How does a binder grip a surface where greasy side chains lie among negative charges? The largely helical site considered here, on the ribonuclease VapC from Nitrospirales, poses that problem: covering hydrocarbon generally helps binding, but taking water away from a carboxylate has a cost. The binder is a nanobody. All structures and binding effects described here are predicted by computation, and none has been measured.

Target sequence: MPFVLDSSVAMAWVLPDEANPTLDPLCDRLTHEVAVVPPVWPLEIANVLLVAVKRGRLTAKDVRHLVTEIRALPLEIDSISTERVFDETLALAQKYHLTTYDASYLELAKRRGIPLATLDARLRQACLSAKVTFLPA

Starting nanobody: QVQLVESGGGLVRTGGSLRLSCAASGSISGIFRTKWYRQAPGLQREWIATIRSFGSTTYASSVEGRFTGSRENEETVYLYLNNLEPEDTAVYYCEVLSFKERADYWGQGTQVTVSS

Modelled complex:
Amino acid sequence: MPFVLDSSVAMAWVLPDEANPTLDPLCDRLTHEVAVVPPVWPLEIANVLLVAVKRGRLTAKDVRHLVTEIRALPLEIDSISTERVFDETLALAQKYHLTTYDASYLELAKRRGIPLATLDARLRQACLSAKVTFLPA
Amino acid sequence: QVQLVESGGGLVRTGGSLRLSCAASGSISGIFRTKWYRQAPGLQREWIATIRSFGSTTYASSVEGRFTGSRENEETVYLYLNNLEPEDTAVYYCEVLSFKERADYWGQGTQVTVSS
């Protein structure tokens, strides 16, 4: 079963100072499964890397290595997510008090009937309220 | 078919040191990370270290400060075991994850026995 991959989980897999071994089983699933992401996902990842360089957490050389690792992840970008922004995504953002960025992950997981992998506490609470399975449990 | 081979295990006295190696028999494209595990008789497999493709290594609290992981090259990693205790007695396994090959490779393990 595929799962929706939030940027927080992906960054915990690849960033040296965010290592979280409890997330390894989700990472291992991608040898046989695919992660699904909304189109905003690559921009969120790029922004995390940009901020990390500005704050001295990473060098430019580190970013080149991380980009190679991130590009190796077996991802599916869900193009339908863009069409849902002004409809269900906005409605979910209003209902559960999320940013539209976070709501796009919730909308995708809800529409596909698949779990949402996220470390973000607000997004995990929204999953609970919306009856969307979140990972790790 | 590519296989992982752990080596460097053996019998050592308390306080001793060993160097384990994990080597692939051929090329594995796009290695995402290498992990070390151990399994003592009657216990569940325990994660002990993760070695990233560009040098970062993390450790379980049970071994932090005593064990050091390093990457020799694309196909070989080491795990240095220092200040060994009888509780470190186990079969040590390495695991390599490659998303490019969509494969999770495991070795057959190397026995470490720490005598008092």

Residues are numbered sequentially along each chain, not by an antibody scheme. Each variant edits the template, meaning the best nanobody so far, and is compared with it.

What does F32L do in CDR1, where the phenylalanine rests against the target's W13, V14, C27 and E69? Predicted binding is reduced, and the variant cannot be placed reliably on the target. Leucine is still hydrophobic, so the ring's size or flat shape may be what matters.

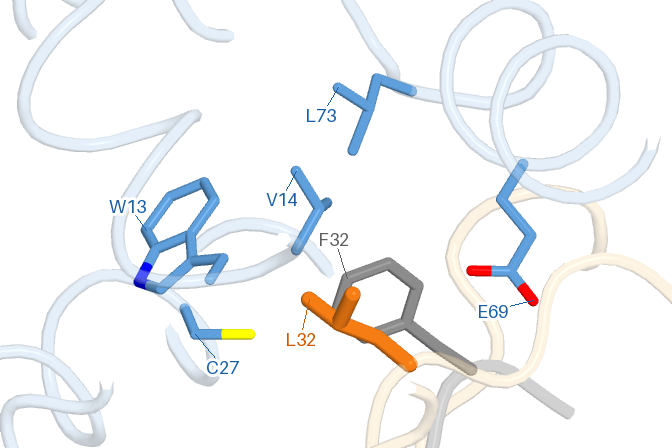
F32L, with the old side chain in gray, the new one in orange, and target residues W13, V14, C27, E69 and L73 in blue. Throughout, dashed lines are the polar contacts of just the one model drawn; some don't hold up in repeat predictions, and the text doesn't count them.

What happens with F32I+R52P+R102N? Besides that ring, it replaces R52 in CDR2, which hydrogen-bonds to the target's backbone at W13 and V14 and pairs with its E69, and R102 in CDR3, which bonds to the backbone of target E33. The combination is computed to be unfavorable. No dependable binding geometry emerges, and the blame cannot be divided among the edits.

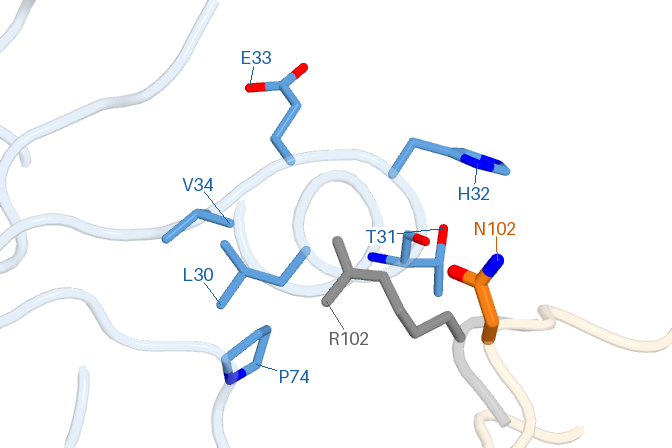
R102N near target T31, E33 and P74, with the variant laid onto the template's pose.

How does F32I fare alone, replacing the ring beside target W13 and C27? It gives a predicted loss, again with an uncertain placement. Neither leucine nor isoleucine stands in for phenylalanine, suggesting that this patch prefers a broad aromatic face.

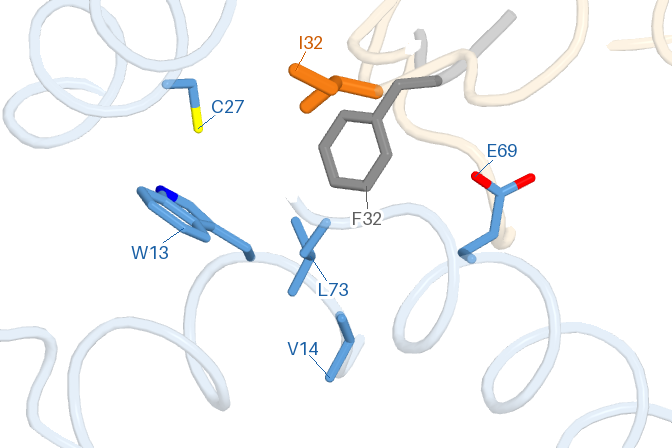
F32I among target W13, V14, C27, E69 and L73.

What follows from R33Y, at a CDR1 arginine that forms a salt bridge with target D28? The predicted effect is negative, and the complex is too uncertain to show new contacts. Tyrosine gives up the charge pairing, and its rigid ring may fit poorly here.

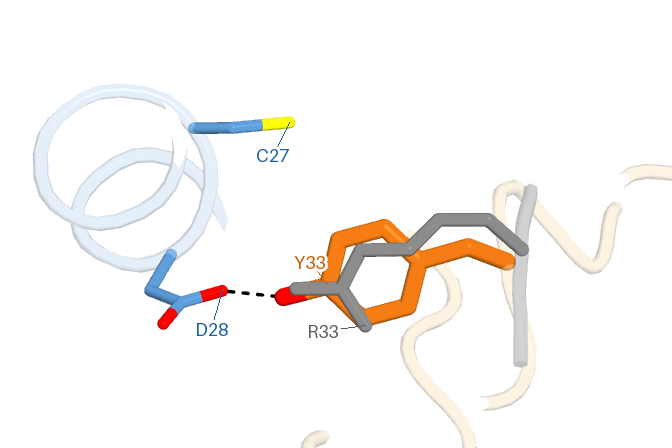
R33Y beside target C27 and D28.

What is the effect of R102T, where the arginine hydrogen-bonds to the backbone of target E33? The edit is predicted to be deleterious, leaving no trustworthy model of the complex. Threonine can donate a hydrogen bond, but it is probably too short to reach the same partner.

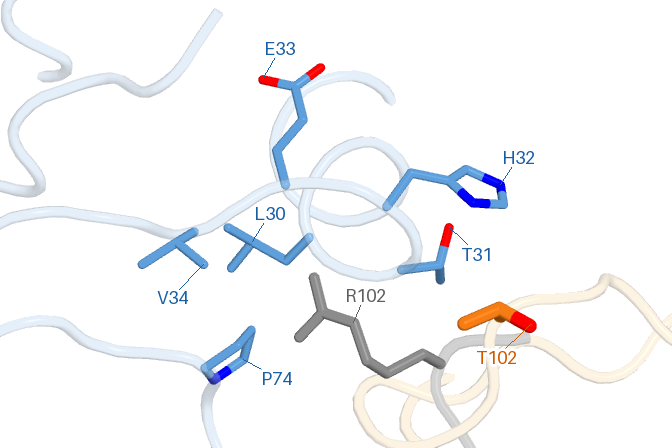
R102T near target T31, H32, E33 and P74.

How does T58M affect a CDR2 position that lies against target A19? Predicted binding is essentially unchanged, so the template keeps threonine. Methionine touches the same alanine, while the binder's F54 loses contact with target E69. The extra length seems to find nothing useful.

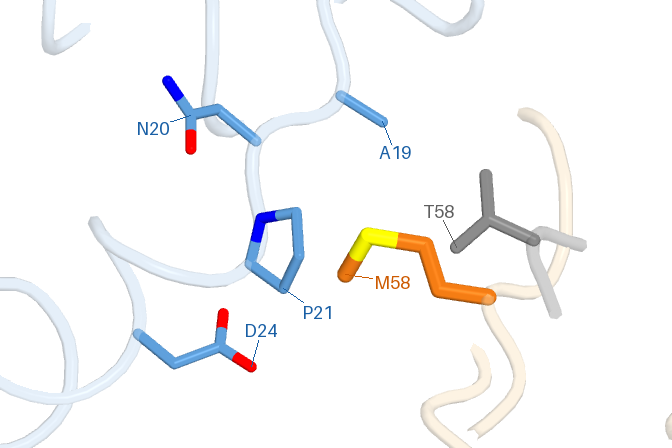
T58M alongside target A19, N20, P21 and D24.

What about R33E, which reverses the charge of the arginine paired with target D28? This is computed to be unfavorable, and no convincing bound arrangement is found. Repulsion is a plausible cause, since the target presents D24 and D28 here and the binder's E95 and D104 already lie near the latter.

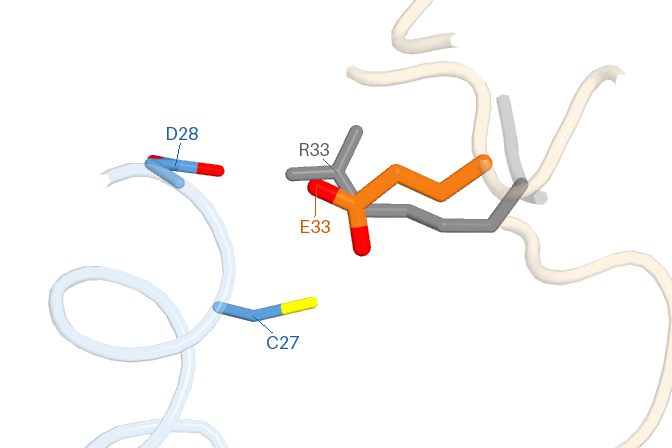
R33E beside target C27 and D28.

What does F54I do in CDR2, where the ring lies against target H65, L66 and E69? Predicted binding is improved, and this variant becomes the template. Isoleucine keeps contact with target L66 and now meets P16 and D62. A compact, branched side chain may fit this hydrophobic spot better than a flat ring.

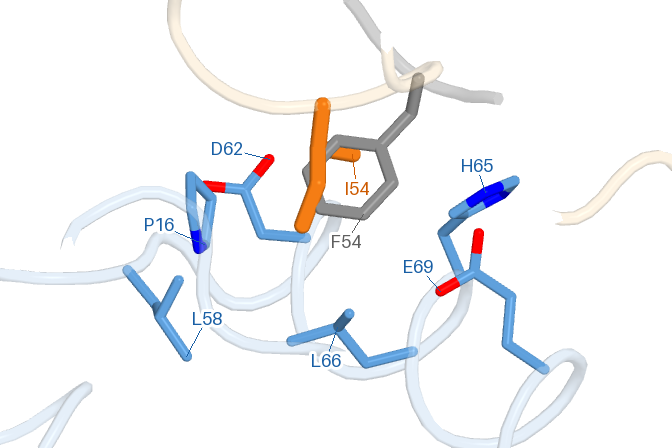
F54I among target P16, D62, H65, L66 and E69.

How does F99L fare in CDR3, where the phenylalanine touches target C27, L30, A72, L73 and P74? It brings a predicted gain and joins F54I in the template. In this model leucine rests on target L30, and the binder's L97 loses its contact with target T31. The thinner set of contacts does not explain the gain.

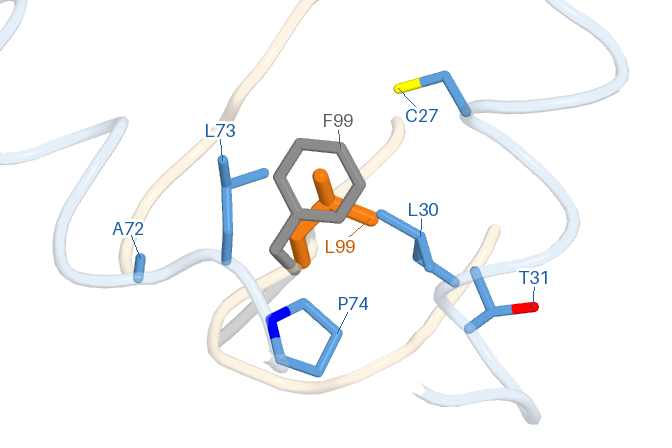
F99L among target C27, L30, A72, L73 and P74.

What happens with I54A, given that the isoleucine touches target P16, D62 and L66? The result is a large predicted loss. Alanine only grazes target L66, although the binder's R52 and S56 pick up contacts with target A19 and P16, respectively. Position 54 apparently needs enough hydrocarbon to fill the space, as well as a suitable shape.

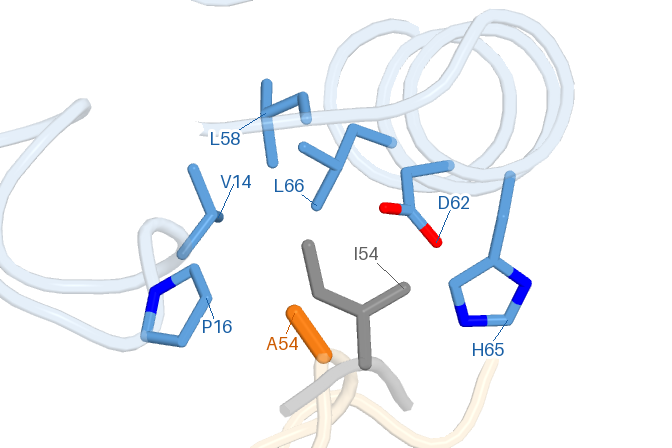
I54A near target P16, D62 and L66.

What comes of R33M+R52Y+S53M? In the template, R33 pairs with target D28, R52 hydrogen-bonds to the backbone of target W13, and S53 hydrogen-bonds to target E69. The set is predicted to be beneficial, and all three edits are carried forward.

M33 now lies against target D24 and C27. Y52 contacts target W13, A19 and D24, forming a hydrogen bond with the aspartate, while M53 stretches across target V14, H65, L66 and E69. Elsewhere, the binder's K35 moves its salt bridge from target D24 to D28, its T50 bonds to target D24, and its T58 meets target A19. The gain may come from covering more nonpolar surface while still giving the aspartates partners, but no single edit can take the credit.

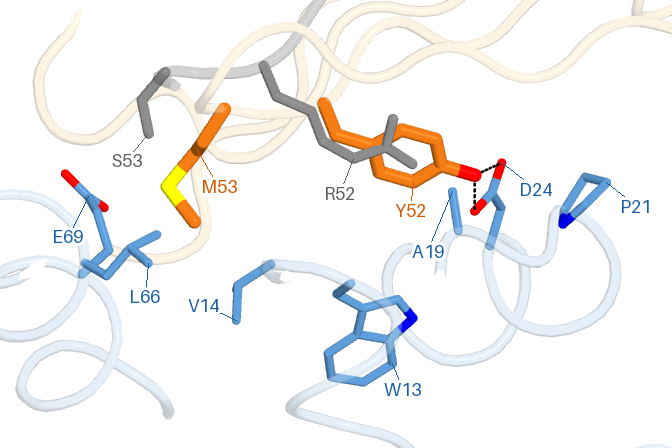
R52Y+S53M among target W13, V14, A19, D24, L66 and E69.

How does M33I compare, where methionine rests on target D24 and C27? Predicted binding is reduced. Isoleucine keeps the cysteine contact but loses the aspartate, while the binder's L99 gains a contact with target T31. Methionine's longer, unbranched chain probably follows this surface more closely.

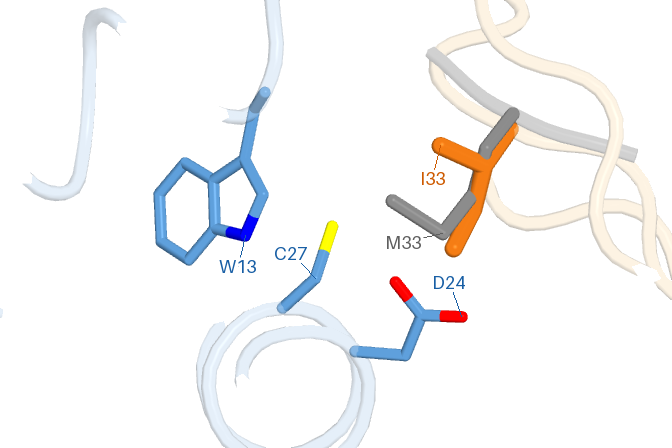
M33I beside target W13, D24 and C27.

What does M53S+I54G+K100E do? In the template, M53 spans target V14, H65, L66 and E69, I54 touches target D62 and L66, and K100 leans on target A72. The predicted effect is strongly negative. S53 hydrogen-bonds to target E69, but G54 and E100 merely brush the target, and the binder's F32 and L99 lose contact with target E69 and L73, respectively. Lost hydrophobic bulk in CDR2 is a likely contributor, consistent with I54A, though the charge reversal is not tested separately.

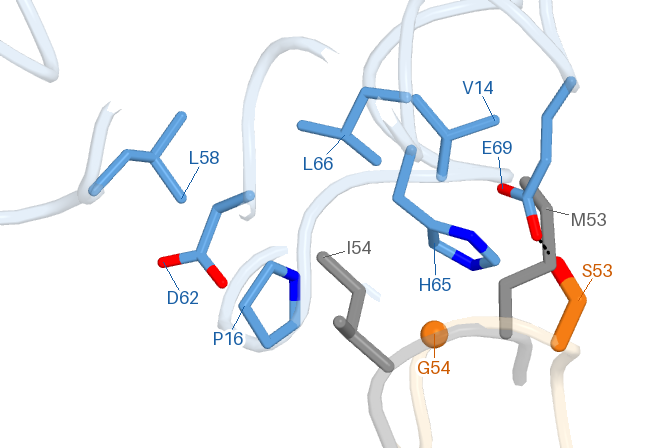
M53S+I54G near target V14, D62, H65, L66 and E69.

What if M33N puts an amide in place of the methionine lying on target D24 and C27? This is computed to be highly unfavorable. Asparagine makes no lasting contact with the target. The binder's T50 and Y52 both lose their hydrogen bonds to target D24, which pairs with binder K35 again, and Y52 shifts from target A19 toward V14 and P16. Methionine may therefore help hold the neighboring polar groups in position.

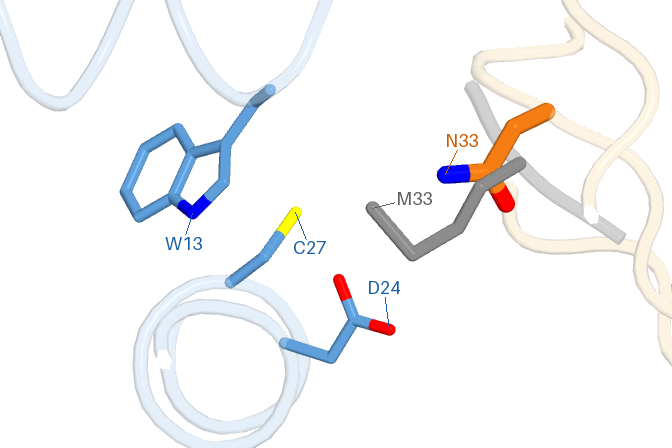
M33N beside target W13, D24 and C27.

How does R102S fare, with the arginine now lying along target T31 and P74 and bonding to the backbone of target E33? Predicted binding is sharply reduced. Serine scarcely reaches target T31, which the binder's L99 now touches. As with threonine, a short hydroxyl side chain seems unable to replace a long one that both covers surface and donates a hydrogen bond at its tip.

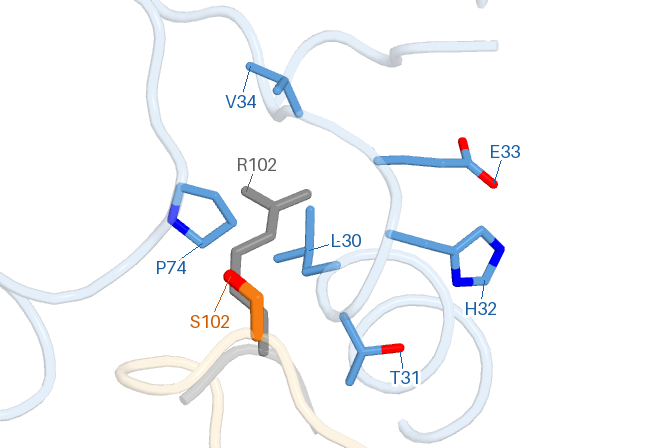
R102S near target T31, E33 and P74.

What is the effect of Y52F, where tyrosine contacts target W13 and A19 and hydrogen-bonds to target D24? It is predicted to be strongly deleterious, and the nanobody no longer has a well-defined position on the target. Only the hydroxyl is removed, which points to its bond with the aspartate as important in this template. A bare ring might shield that carboxylate from water while offering nothing in return.

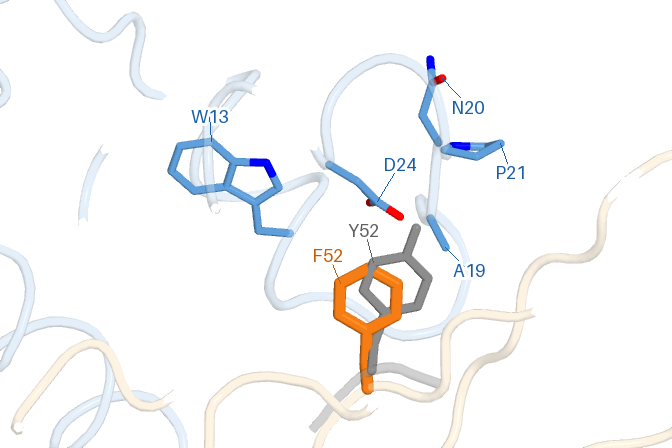
Y52F among target W13, A19, P21 and D24.

What follows from F32L+Y52S+T58Y? Here F32 touches target W13, C27, E69 and L73, Y52 engages target W13, A19 and D24, and T58 sits against target A19 and P21. A large predicted loss results, with no reliable structure to inspect. Removing the rings at positions 32 and 52 could account for it, in line with F32L and the sensitivity of Y52, but the share of each edit is unknown.

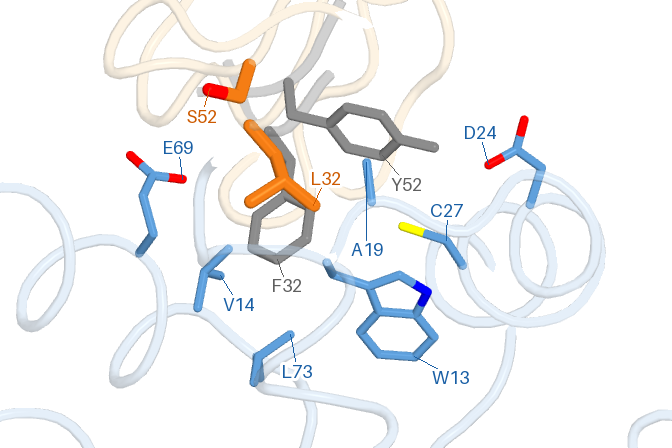
F32L+Y52S among target W13, A19, D24, C27, E69 and L73.

What happens with F32L+L97E+R102K? Along with the ring beside target W13, it replaces L97, which rests on target C27, D28 and T31, and the arginine that reaches the backbone of target E33. The combination is computed to be very unfavorable, and its binding geometry is unresolved. F32L already gives a predicted loss alone, glutamate may be repelled by target D28, and lysine may not reproduce arginine's hydrogen bonding. These effects cannot be separated here.

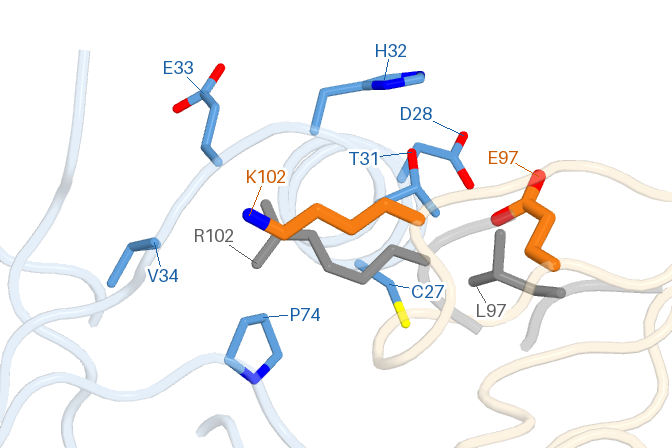
L97E+R102K near target C27, D28, T31, E33 and P74.

The best design overall carries R33M+R52Y+S53M+F54I+F99L. Its predicted binding is greatly improved over the start, and its interface is modelled with confidence.

Its sequence: QVQLVESGGGLVRTGGSLRLSCAASGSISGIFMTKWYRQAPGLQREWIATIYMIGSTTYASSVEGRFTGSRENEETVYLYLNNLEPEDTAVYYCEVLSLKERADYWGQGTQVTVSS

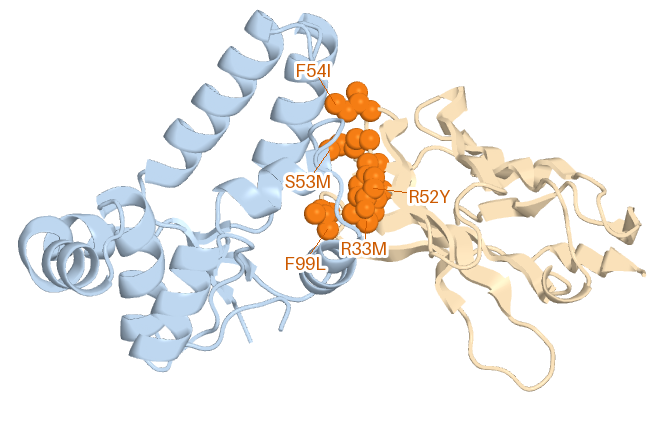
The whole final complex, with the target in pale blue, the binder in pale orange, and side chains that differ from the start as orange spheres.

Against this target, the predictions favor well-fitted hydrophobic side chains, with polar partners placed at the aspartates. In CDR1, that means an aromatic F32 against target W13 and C27, and a flexible M33 along target D24 and C27. In CDR2, they favor Y52, whose hydroxyl joins binder T50 in bonding to target D24, and a branched I54 against target L66. M53 covers the neighboring surface, though its support comes only from combined edits. In CDR3, leucine is preferred to phenylalanine at position 99, and a long R102 reaches the backbone of target E33. The framework's K35 supplies a counter-charge for target D28, and binder position 58 tolerates methionine without predicted benefit.

The predictions argue against leucine or isoleucine at binder position 32, short side chains at 54 or 102, and removal of the Y52 hydroxyl. At position 33, they disfavor tyrosine, isoleucine, asparagine and glutamate, and added negative charge near target D28 looks unwise in general. Yet this acidic site does not simply call for more positive charge: the favored design gives up two arginines, and relies on close fit and neutral hydrogen bonds in their place.